The target was a bacterial phosphoribosyltransferase domain-containing protein.

Target sequence: MPSGQFKPLLSPSDIRDTVDSLAKKIDEDYAGKTPLLVGVLKGAFVFLADLAREIKTDVEIDFIQAVSYGKRESPSTEVLITGEIGTAVKGRDIIIVEGIIDRGTTARAVFDYLSSKGPASIRFCALLVRDSHSGLNIDYAGRLIGPGFVVGYGMDYKGLHRNLPGIHIVE

Starting minibinder sequence: MTEVERRYELFRSGKMEAEEFFEFAPKELKKAMKNGAPSSYIRFIQRAALAALERAEDEGLYYIQN

Folding the sequences together gives this model.
Amino acid sequence: MPSGQFKPLLSPSDIRDTVDSLAKKIDEDYAGKTPLLVGVLKGAFVFLADLAREIKTDVEIDFIQAVSYGKRESPSTEVLITGEIGTAVKGRDIIIVEGIIDRGTTARAVFDYLSSKGPASIRFCALLVRDSHSGLNIDYAGRLIGPGFVVGYGMDYKGLHRNLPGIHIVE
Amino acid sequence: MTEVERRYELFRSGKMEAEEFFEFAPKELKKAMKNGAPSSYIRFIQRAALAALERAEDEGLYYIQN
Repeated sequence: MPSGQFKPLLSPSDIRDTVDSLAKKIDEDYAGKTPLLVGVLKGAFVFLADLAREIKTDVEIDFIQAVSYGKRESPSTEVLITGEIGTAVKGRDIIIVEGIIDRGTTARAVFDYLSSKGPASIRFCALLVRDSHSGLNIDYAGRLIGPGFVVGYGMDYKGLHRNLPGIHIVE
Repeated sequence: MTEVERRYELFRSGKMEAEEFFEFAPKELKKAMKNGAPSSYIRFIQRAALAALERAEDEGLYYIQN
């Protein structure tokens, strides 16, 4: 058990309301289409599952696995794609689904990776967006949040707590 | 045997540092993905790169975020 405490940020009902709102927006924009939702593992796995179940239009679902890393003696951050998408991307309407977009490094890496495969369109959907102004346009942004390391609802702290029903800030 | 496989064996046997292998492996992964290499080879490079990254993190040279 970590020695710190988790401060509540979003309750399960707050999350449900946010997911419902995002799903309705996607339904409106993709009426008559079949978007491919691409979840960025592992952090998005809960959010994607709930989002997809609330969308009423037909969707396909796949995943990408990515890790962020950097040298401790250098502040730069890079991304390694460790699991590829299995579904054909060419000509598809893609929605990249993340639990949180902070600096946008992972989002940008996944965007570049998918763009190289010739999709018809790519948009971003994130449950949480940091008020950092990453320069990315987030088409479907759930909640704007302030500073603090978040945990729960698929997002881990030191490999644990992804199964918390709500979202918390690690103190 | 490919160069990635040769270098991974050196890393795994302790004859190449994790950082040295990891400087090499992601570049080769990008090439393999772009060139449409067999899925089994891509998965091998992904696993090898991740193993080296995890070792380098354990050694205090790198950090990893989820």

All structures and binding effects here were computed rather than measured, so they may be mistaken.

Trial 1 made E57Y and G60W. What the pair did to predicted binding, relative to the starting design, was reduce it sharply. The binder's Glu57, in helix 3, and Gly60, in the following loop, had only grazed target Arg72. With two large aromatics there, the binder could not be placed reliably. Crowding was one possible cause, but neither edit could be blamed alone, and the start remained the working design.

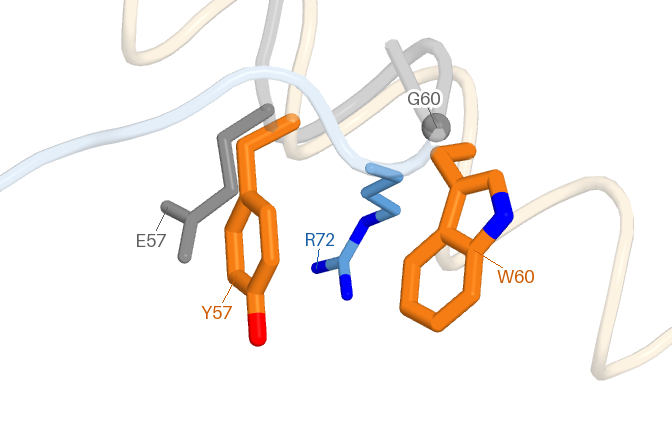
G60W and E57Y near target Arg72, with the variant overlaid on the earlier pose, old side chains in gray, new ones in orange and target residues in blue. Only one of the repeated predictions is pictured each time, with dashes for its possible hydrogen bonds; the text follows the consensus of the predictions, so the two can differ.

Trial 2 combined F22M and Y63D, which for the modelled complex was an affinity-enhancing change. In binder helix 2, Met22 lay against target Tyr69 as Phe22 had. In the binder's strand, Tyr63 had packed along target Tyr69 through Arg72 and hydrogen-bonded to Thr77 and the Ser76 backbone. Asp63 gave up most of that, but kept the backbone pairing with target Gly70 and formed a salt bridge with Arg72. Both edits were carried forward, with their separate contributions unknown.

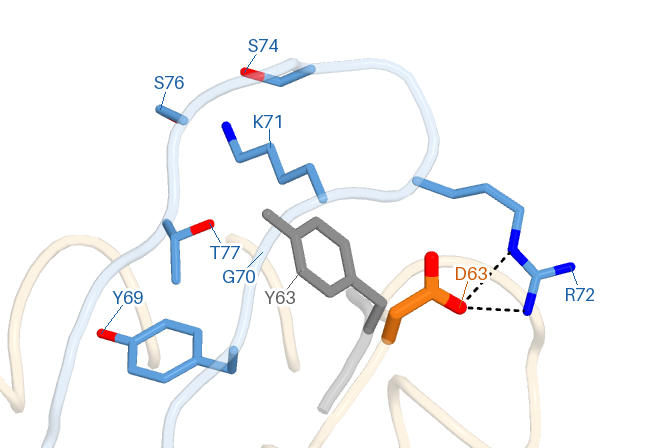
Y63D beside target Tyr69, Gly70, Lys71, Arg72, Ser76 and Thr77.

When I42R was introduced into the working design in trial 3, predicted binding improved. Ile42, in binder helix 3, had scarcely reached Glu84 in a target loop. Arg42 both rested against that glutamate and formed a salt bridge with it, so a long, positive side chain apparently suited this acidic spot better than a branched hydrocarbon. The edit was kept.

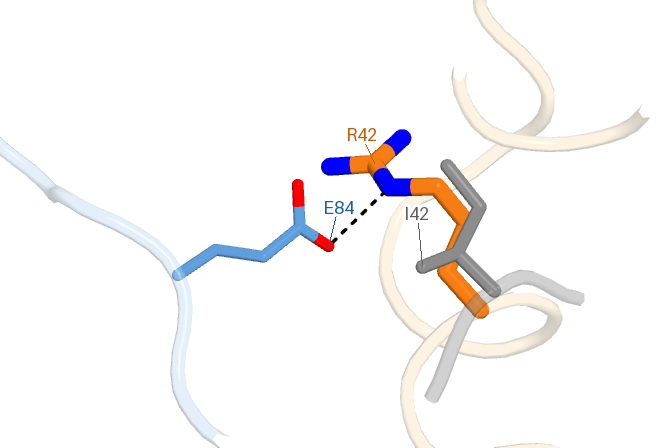
I42R next to target Glu84.

The trial 4 variant, with P26F, Q46H, I64Y and Q65T, was expected to bind far less avidly than the working design. The binder's Pro26 had sat on target Leu80, Gln46 on Thr82 and Ile64 on Tyr69. Gln46 had also hydrogen-bonded to the backbone of target Ile81, while Gln65 paired backbones with target Ser68. No dependable complex emerged to show which edit mattered, and all four were dropped.

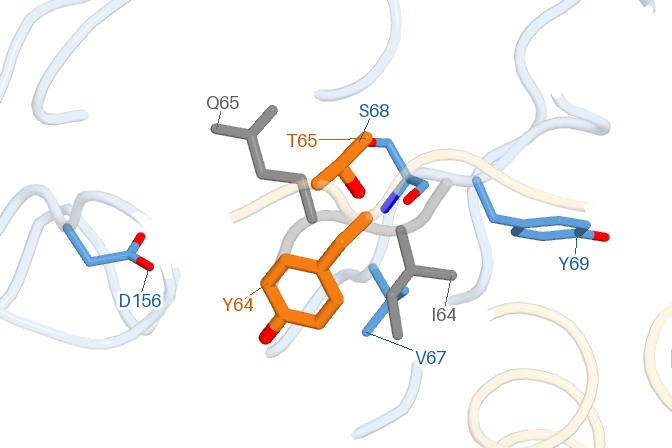
I64Y and Q65T overlaid on the earlier pose, near target Val67, Ser68, Tyr69 and Asp156.

Let's talk about M33N, trial 5. It hurt predicted binding and was not kept. Met33, in binder helix 2, had spanned target Ile81, Glu84 and Tyr113, whereas Asn33 reached only Tyr113. The binder's Gln46 also switched its hydrogen bond from the Ile81 backbone to Glu84, and its Leu50 came off target Thr82. The short, polar amide probably could not fill the space that a flexible, hydrophobic methionine had.

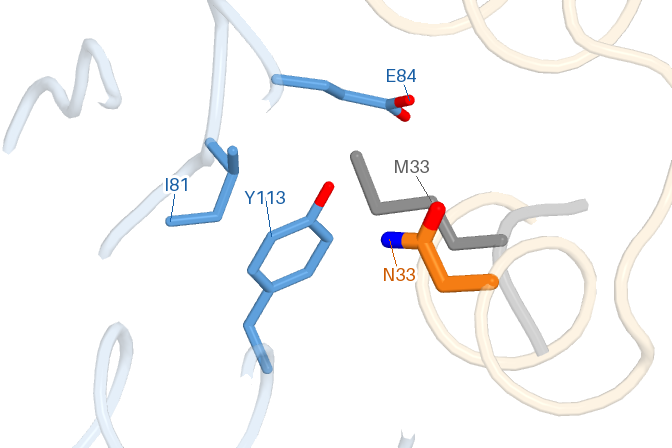
M33N among target Ile81, Glu84 and Tyr113.

Trial 6 made E19V, M22L, L29E and R42H. Their effect on computed binding was to reduce it greatly, and they were discarded. Binder position 19 lost its salt bridge to target Lys71, position 22 left Tyr69, and position 29 traded packing on Leu80 for a faint touch on Tyr113. His42 only brushed target Glu84 and Tyr113. New contacts, including a salt bridge from binder Arg43 to Glu84, evidently did not make up for losses across both helices.

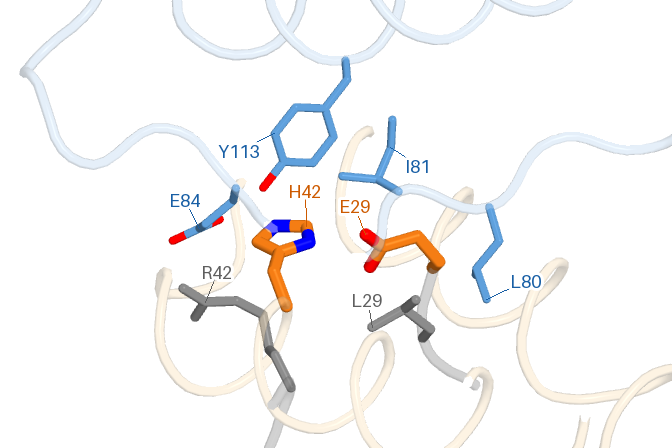
R42H and L29E with target Leu80, Ile81, Glu84 and Tyr113.

In trial 7, E19R, R42I, A49Y and Q65A amounted to a strongly affinity-reducing change in the prediction, and were rejected. The edits removed the binder's salt-bridge partners for target Lys71 and Glu84, and put a large ring where Ala49 had just reached target Leu80. Repulsion between Arg19 and target Lys71 was plausible, though the binder's placement was too uncertain to tell. Alanine could in principle have kept the backbone bond to target Ser68.

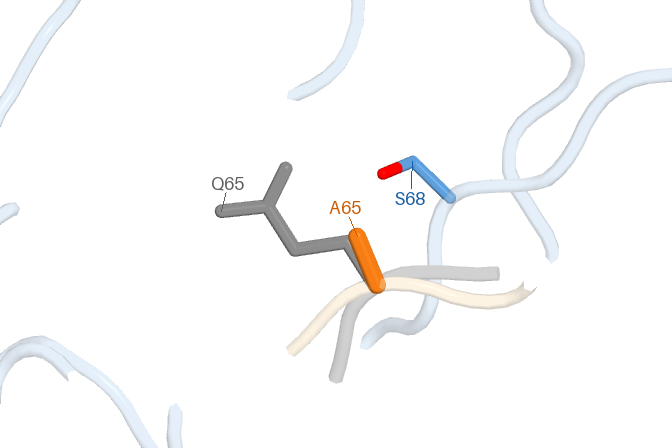
Q65A beside target Ser68.

When G60D went into the working design in trial 8, modelled binding declined steeply. Where the loop glycine had hardly met target Arg72, Asp60 made a backbone-to-backbone hydrogen bond with it, and the binder shifted. Its Leu61 and Tyr62 lost their backbone bonds to Arg72, and Tyr62 left target Tyr69, although new contacts formed with target Gly70, Thr77 and Glu84. The rearrangement seemed to cost more than it returned in this sequence, so Gly60 stayed.

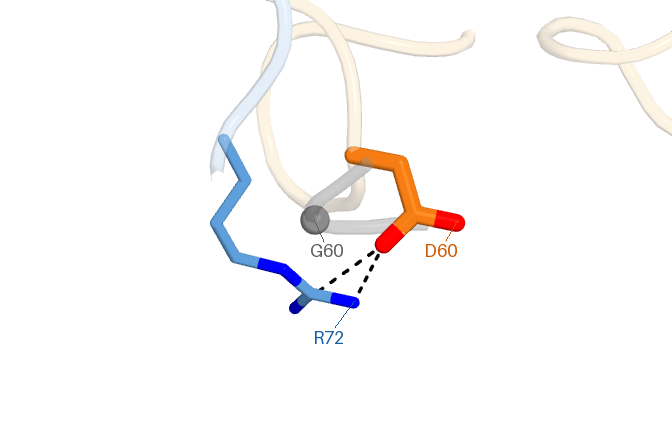
G60D next to target Arg72.

The trial 9 variant, carrying M22W, R42K, R43Q and D63W, was predicted to bind much less avidly than the working design. Tryptophans replaced the methionine on target Tyr69 and the aspartate paired with target Arg72. Lys42 preserved the charge that had faced target Glu84, and binder Arg43 had had no consistent contact to lose. Bulk was therefore a reasonable suspect, but there was no trustworthy structure to confirm it. None of the edits was retained.

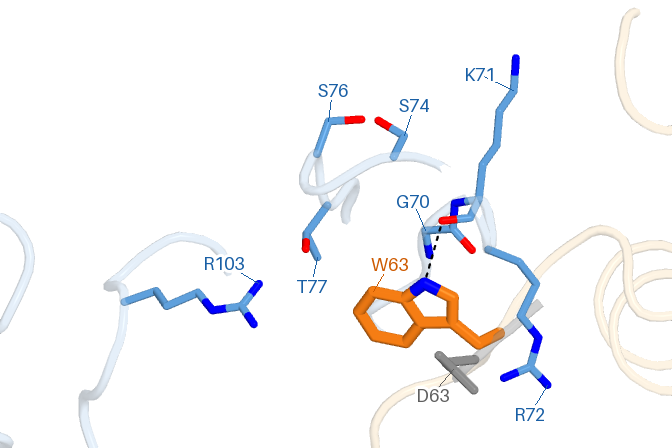
D63W with target Gly70, Lys71, Arg72, Ser74, Ser76, Thr77 and Arg103.

Consider R43S, Q46L, L53K and L61V, trial 10. They badly hurt predicted binding and were dropped. Leu46 lacked the amide that had bonded to the backbone of target Ile81, and Lys53 put a charge where leucine had covered target Tyr69. Binder Leu61 had held target Arg72 through its backbone. The variant found no well-defined position on the target, leaving the cause unresolved.

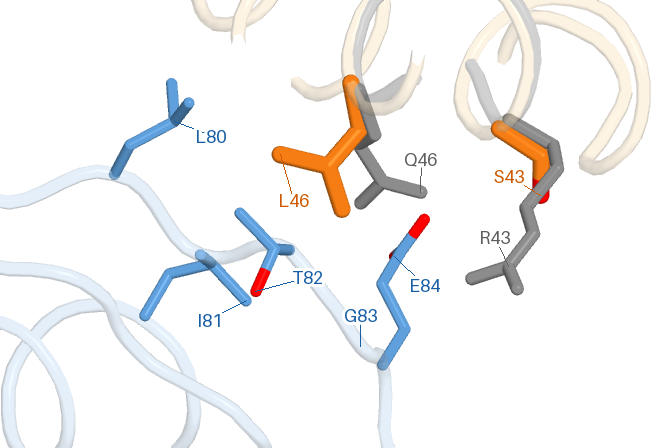
Q46L and R43S overlaid on the earlier pose, along target Leu80 through Glu84.

Trial 11 made Y62L alone. What it did to predicted binding was reduce it. Leu62, in the binder's strand, still lay over target Gly70 and Lys71, but the packing on Tyr69 and the backbone hydrogen bond to Arg72 were gone. The aromatic ring probably supplied reach and helped seat the strand in a way leucine could not. Tyr62 was retained.

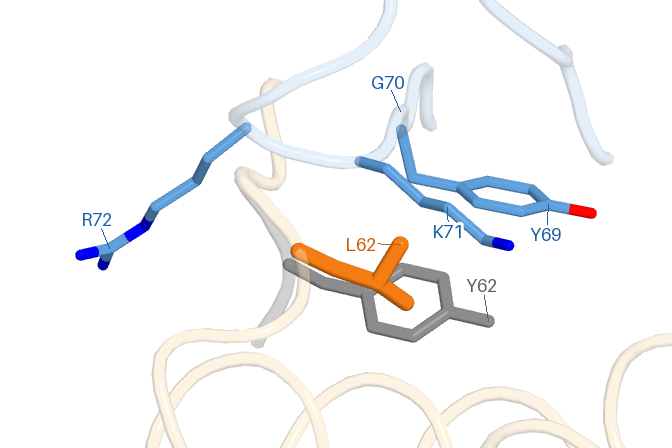
Y62L against target Tyr69, Gly70, Lys71 and Arg72.

Trial 12 paired P26L with Y62N, which for the computed complex was a severely affinity-reducing change. The edits altered the binder's contact point with target Leu80 and removed the ring that had covered target Tyr69 through Lys71. No reliable arrangement was found, and both were discarded. Trial 11 suggested that losing Tyr62 contributed, without clearing P26L.

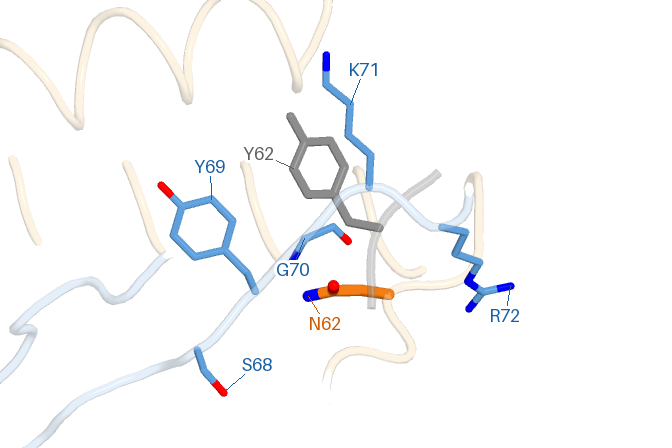
Y62N overlaid on the earlier pose, along target Ser68 through Arg72.

When A56L, G60D, I64V and Q65Y were introduced in trial 13, predicted binding improved, and all four joined the working design. Asp60 now formed a salt bridge with target Arg72, and the backbone of binder Asn66 gained a hydrogen bond to target Arg162. Tyr65 kept the backbone pairing with target Ser68, Val64 touched target Tyr69 more lightly than isoleucine had, and Leu56 made no lasting target contact. G60D alone had fared very poorly, so its effect apparently depended on one or more of its companions.

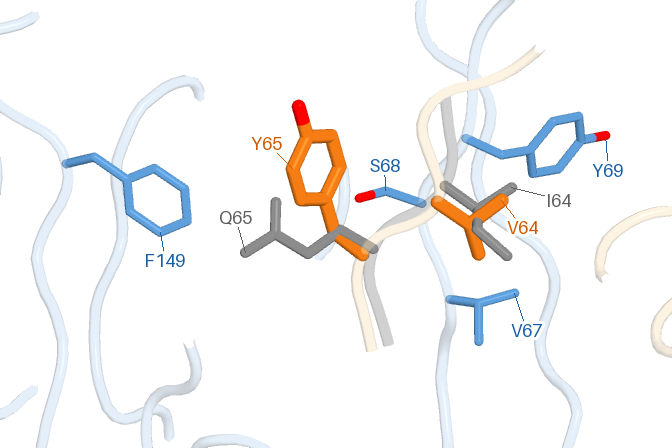
Q65Y and I64V near target Val67, Ser68, Tyr69 and Phe149.

The trial 14 variant, with L29I, Q46M, L50F and D60E, was expected to bind less avidly than the working design and was set aside. Ile29 stayed on target Leu80. Met46 packed more broadly but lost the hydrogen bond to the target's Ile81 backbone, Phe50 met target Val67 instead of Thr82, and binder Met33 left target Glu84. Glu60 held target Arg72 by a backbone bond in place of the salt bridge. The added hydrophobic surface may not have repaid the lost polar contacts.

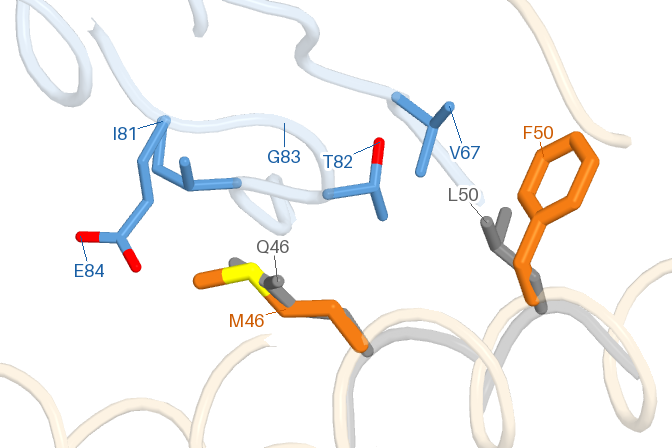
Q46M and L50F with target Val67 and Ile81 through Glu84.

Let's turn to R42N, trial 15. It left predicted binding about the same. Asn42 still packed against target Glu84 and replaced the salt bridge with a hydrogen bond, suggesting that a neutral donor could serve as well as a positive charge here. With no clear gain, the working design kept Arg42.

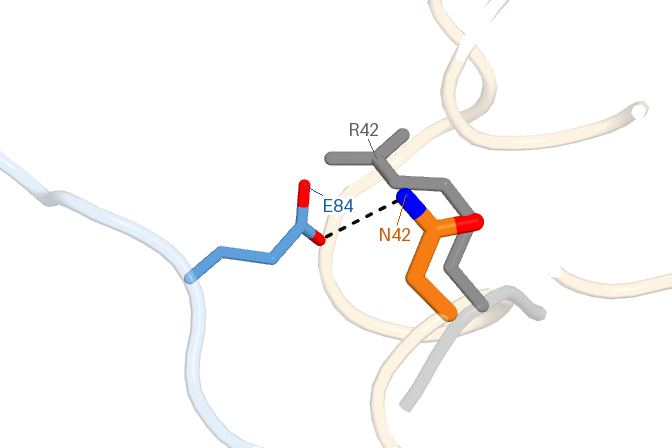
R42N beside target Glu84.

Trial 16 made D63A, and what that did to modelled binding was essentially nothing. Ala63 lost the salt bridge to target Arg72 but still touched that residue and kept the backbone pairing with target Gly70. The binder's Asp60, already paired with Arg72, now packed against it too, which may have cushioned the loss. Asp63 stayed.

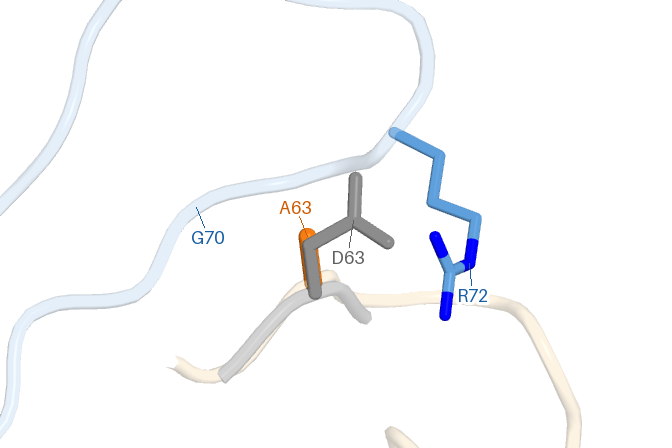
D63A with target Gly70 and Arg72.

In trial 17, R42I was predicted to be a strongly affinity-reducing change and was rejected. The salt bridge to target Glu84 disappeared and the binder shifted, with Ile42 landing on target Arg53. Binder Met33 lost target Tyr113, and binder Asn66 lost its bond to target Arg162. Together with trials 3 and 15, this suggested that a polar partner for Glu84 helped hold the binder in place.

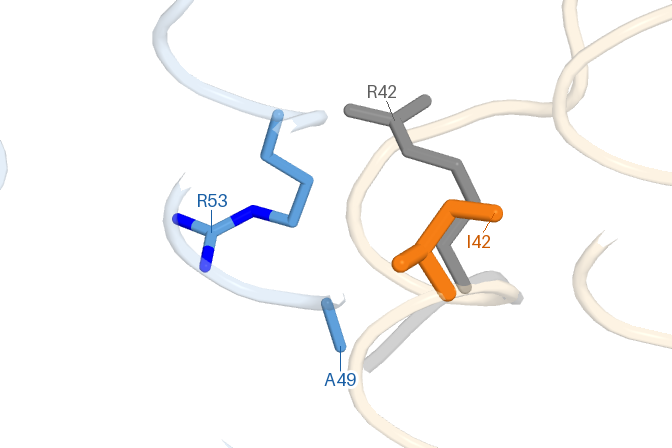
R42I near target Ala49 and Arg53, with the earlier binder overlaid on the new pose.

When D63G was introduced in trial 18, computed binding held steady. Gly63 lost contact with target Arg72 but preserved the backbone bond to Gly70, while the binder's Asp60 and Tyr65 gained packing on target Arg72 and Ser68, respectively. With Asp60 present, position 63 seemed to contribute mainly through its backbone. The working design was unchanged.

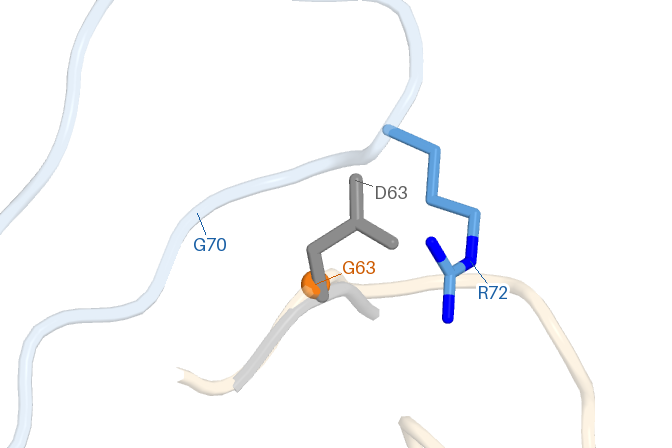
D63G with target Gly70 and Arg72.

The trial 19 variant, with E19L, R42E, L50F and N66Q, was expected to bind far less avidly than the working design and was not adopted. Leu19 could not form the salt bridge to target Lys71, and Glu42 put a like charge where arginine had met target Glu84. The other edits changed the residues contacting target Thr82 and Arg162. Poorer charge matching was a plausible cause, but no convincing complex was available to check.

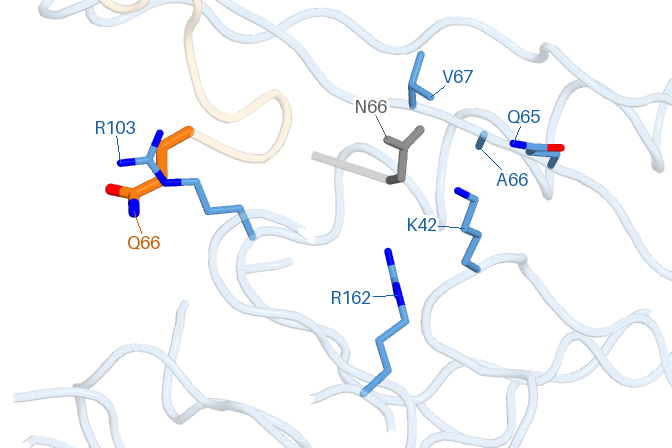
N66Q overlaid on the earlier pose, near the target's Lys42, Gln65, Ala66, Val67, Arg103 and Arg162.

The best design overall was the one from trial 13, which carried F22M, I42R, A56L, G60D, Y63D, I64V and Q65Y. It was predicted to bind far better than the start, with a confidently modelled interface.

Final sequence: MTEVERRYELFRSGKMEAEEFMEFAPKELKKAMKNGAPSSYRRFIQRAALAALERLEDEDLYDVYN

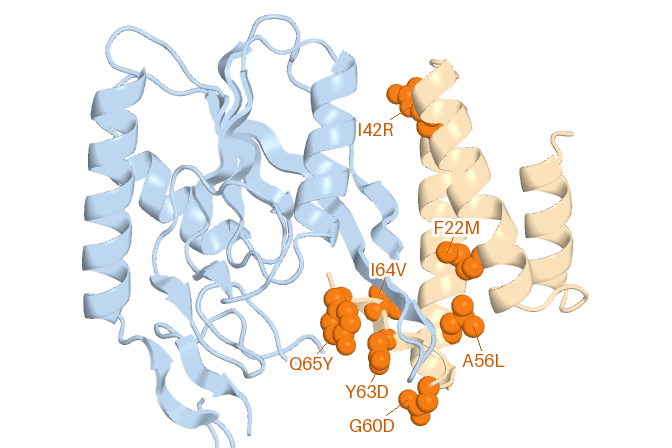
The whole final complex, with the target in pale blue, the binder in pale orange and side chains that differ from the start as orange spheres.

For this target, the predictions favored a binder that held two stretches at once. Along target Ser68 through Arg72, that meant backbone hydrogen bonds from binder positions 61, 62, 63 and 65, with tyrosine preferred over leucine at 62. The binder's Met22 and Leu53 gave target Tyr69 hydrophobic cover, and its Glu19 paired with target Lys71, though none of these three was tested alone. Aspartates at 60 and 63 met target Arg72. Asp60 was favored only alongside the nearby edits, and once they were present, alanine or glycine served about equally at 63.

Along target Leu80 through Glu84, the clearest preferences were a long hydrophobic side chain at binder position 33 and a hydrogen-bond donor, arginine or asparagine, at 42. The best design also kept binder Pro26 and Leu29 on target Leu80, Leu50 on Thr82, and the Gln46 amide on the Ile81 backbone. The predictions argued against isoleucine at 42, a short polar residue at 33 and loss of the ring at 62. More tentatively, since those edits came in groups, they disfavored stripping the charge partner from target Lys71 or placing tryptophans beside target Tyr69 and Arg72.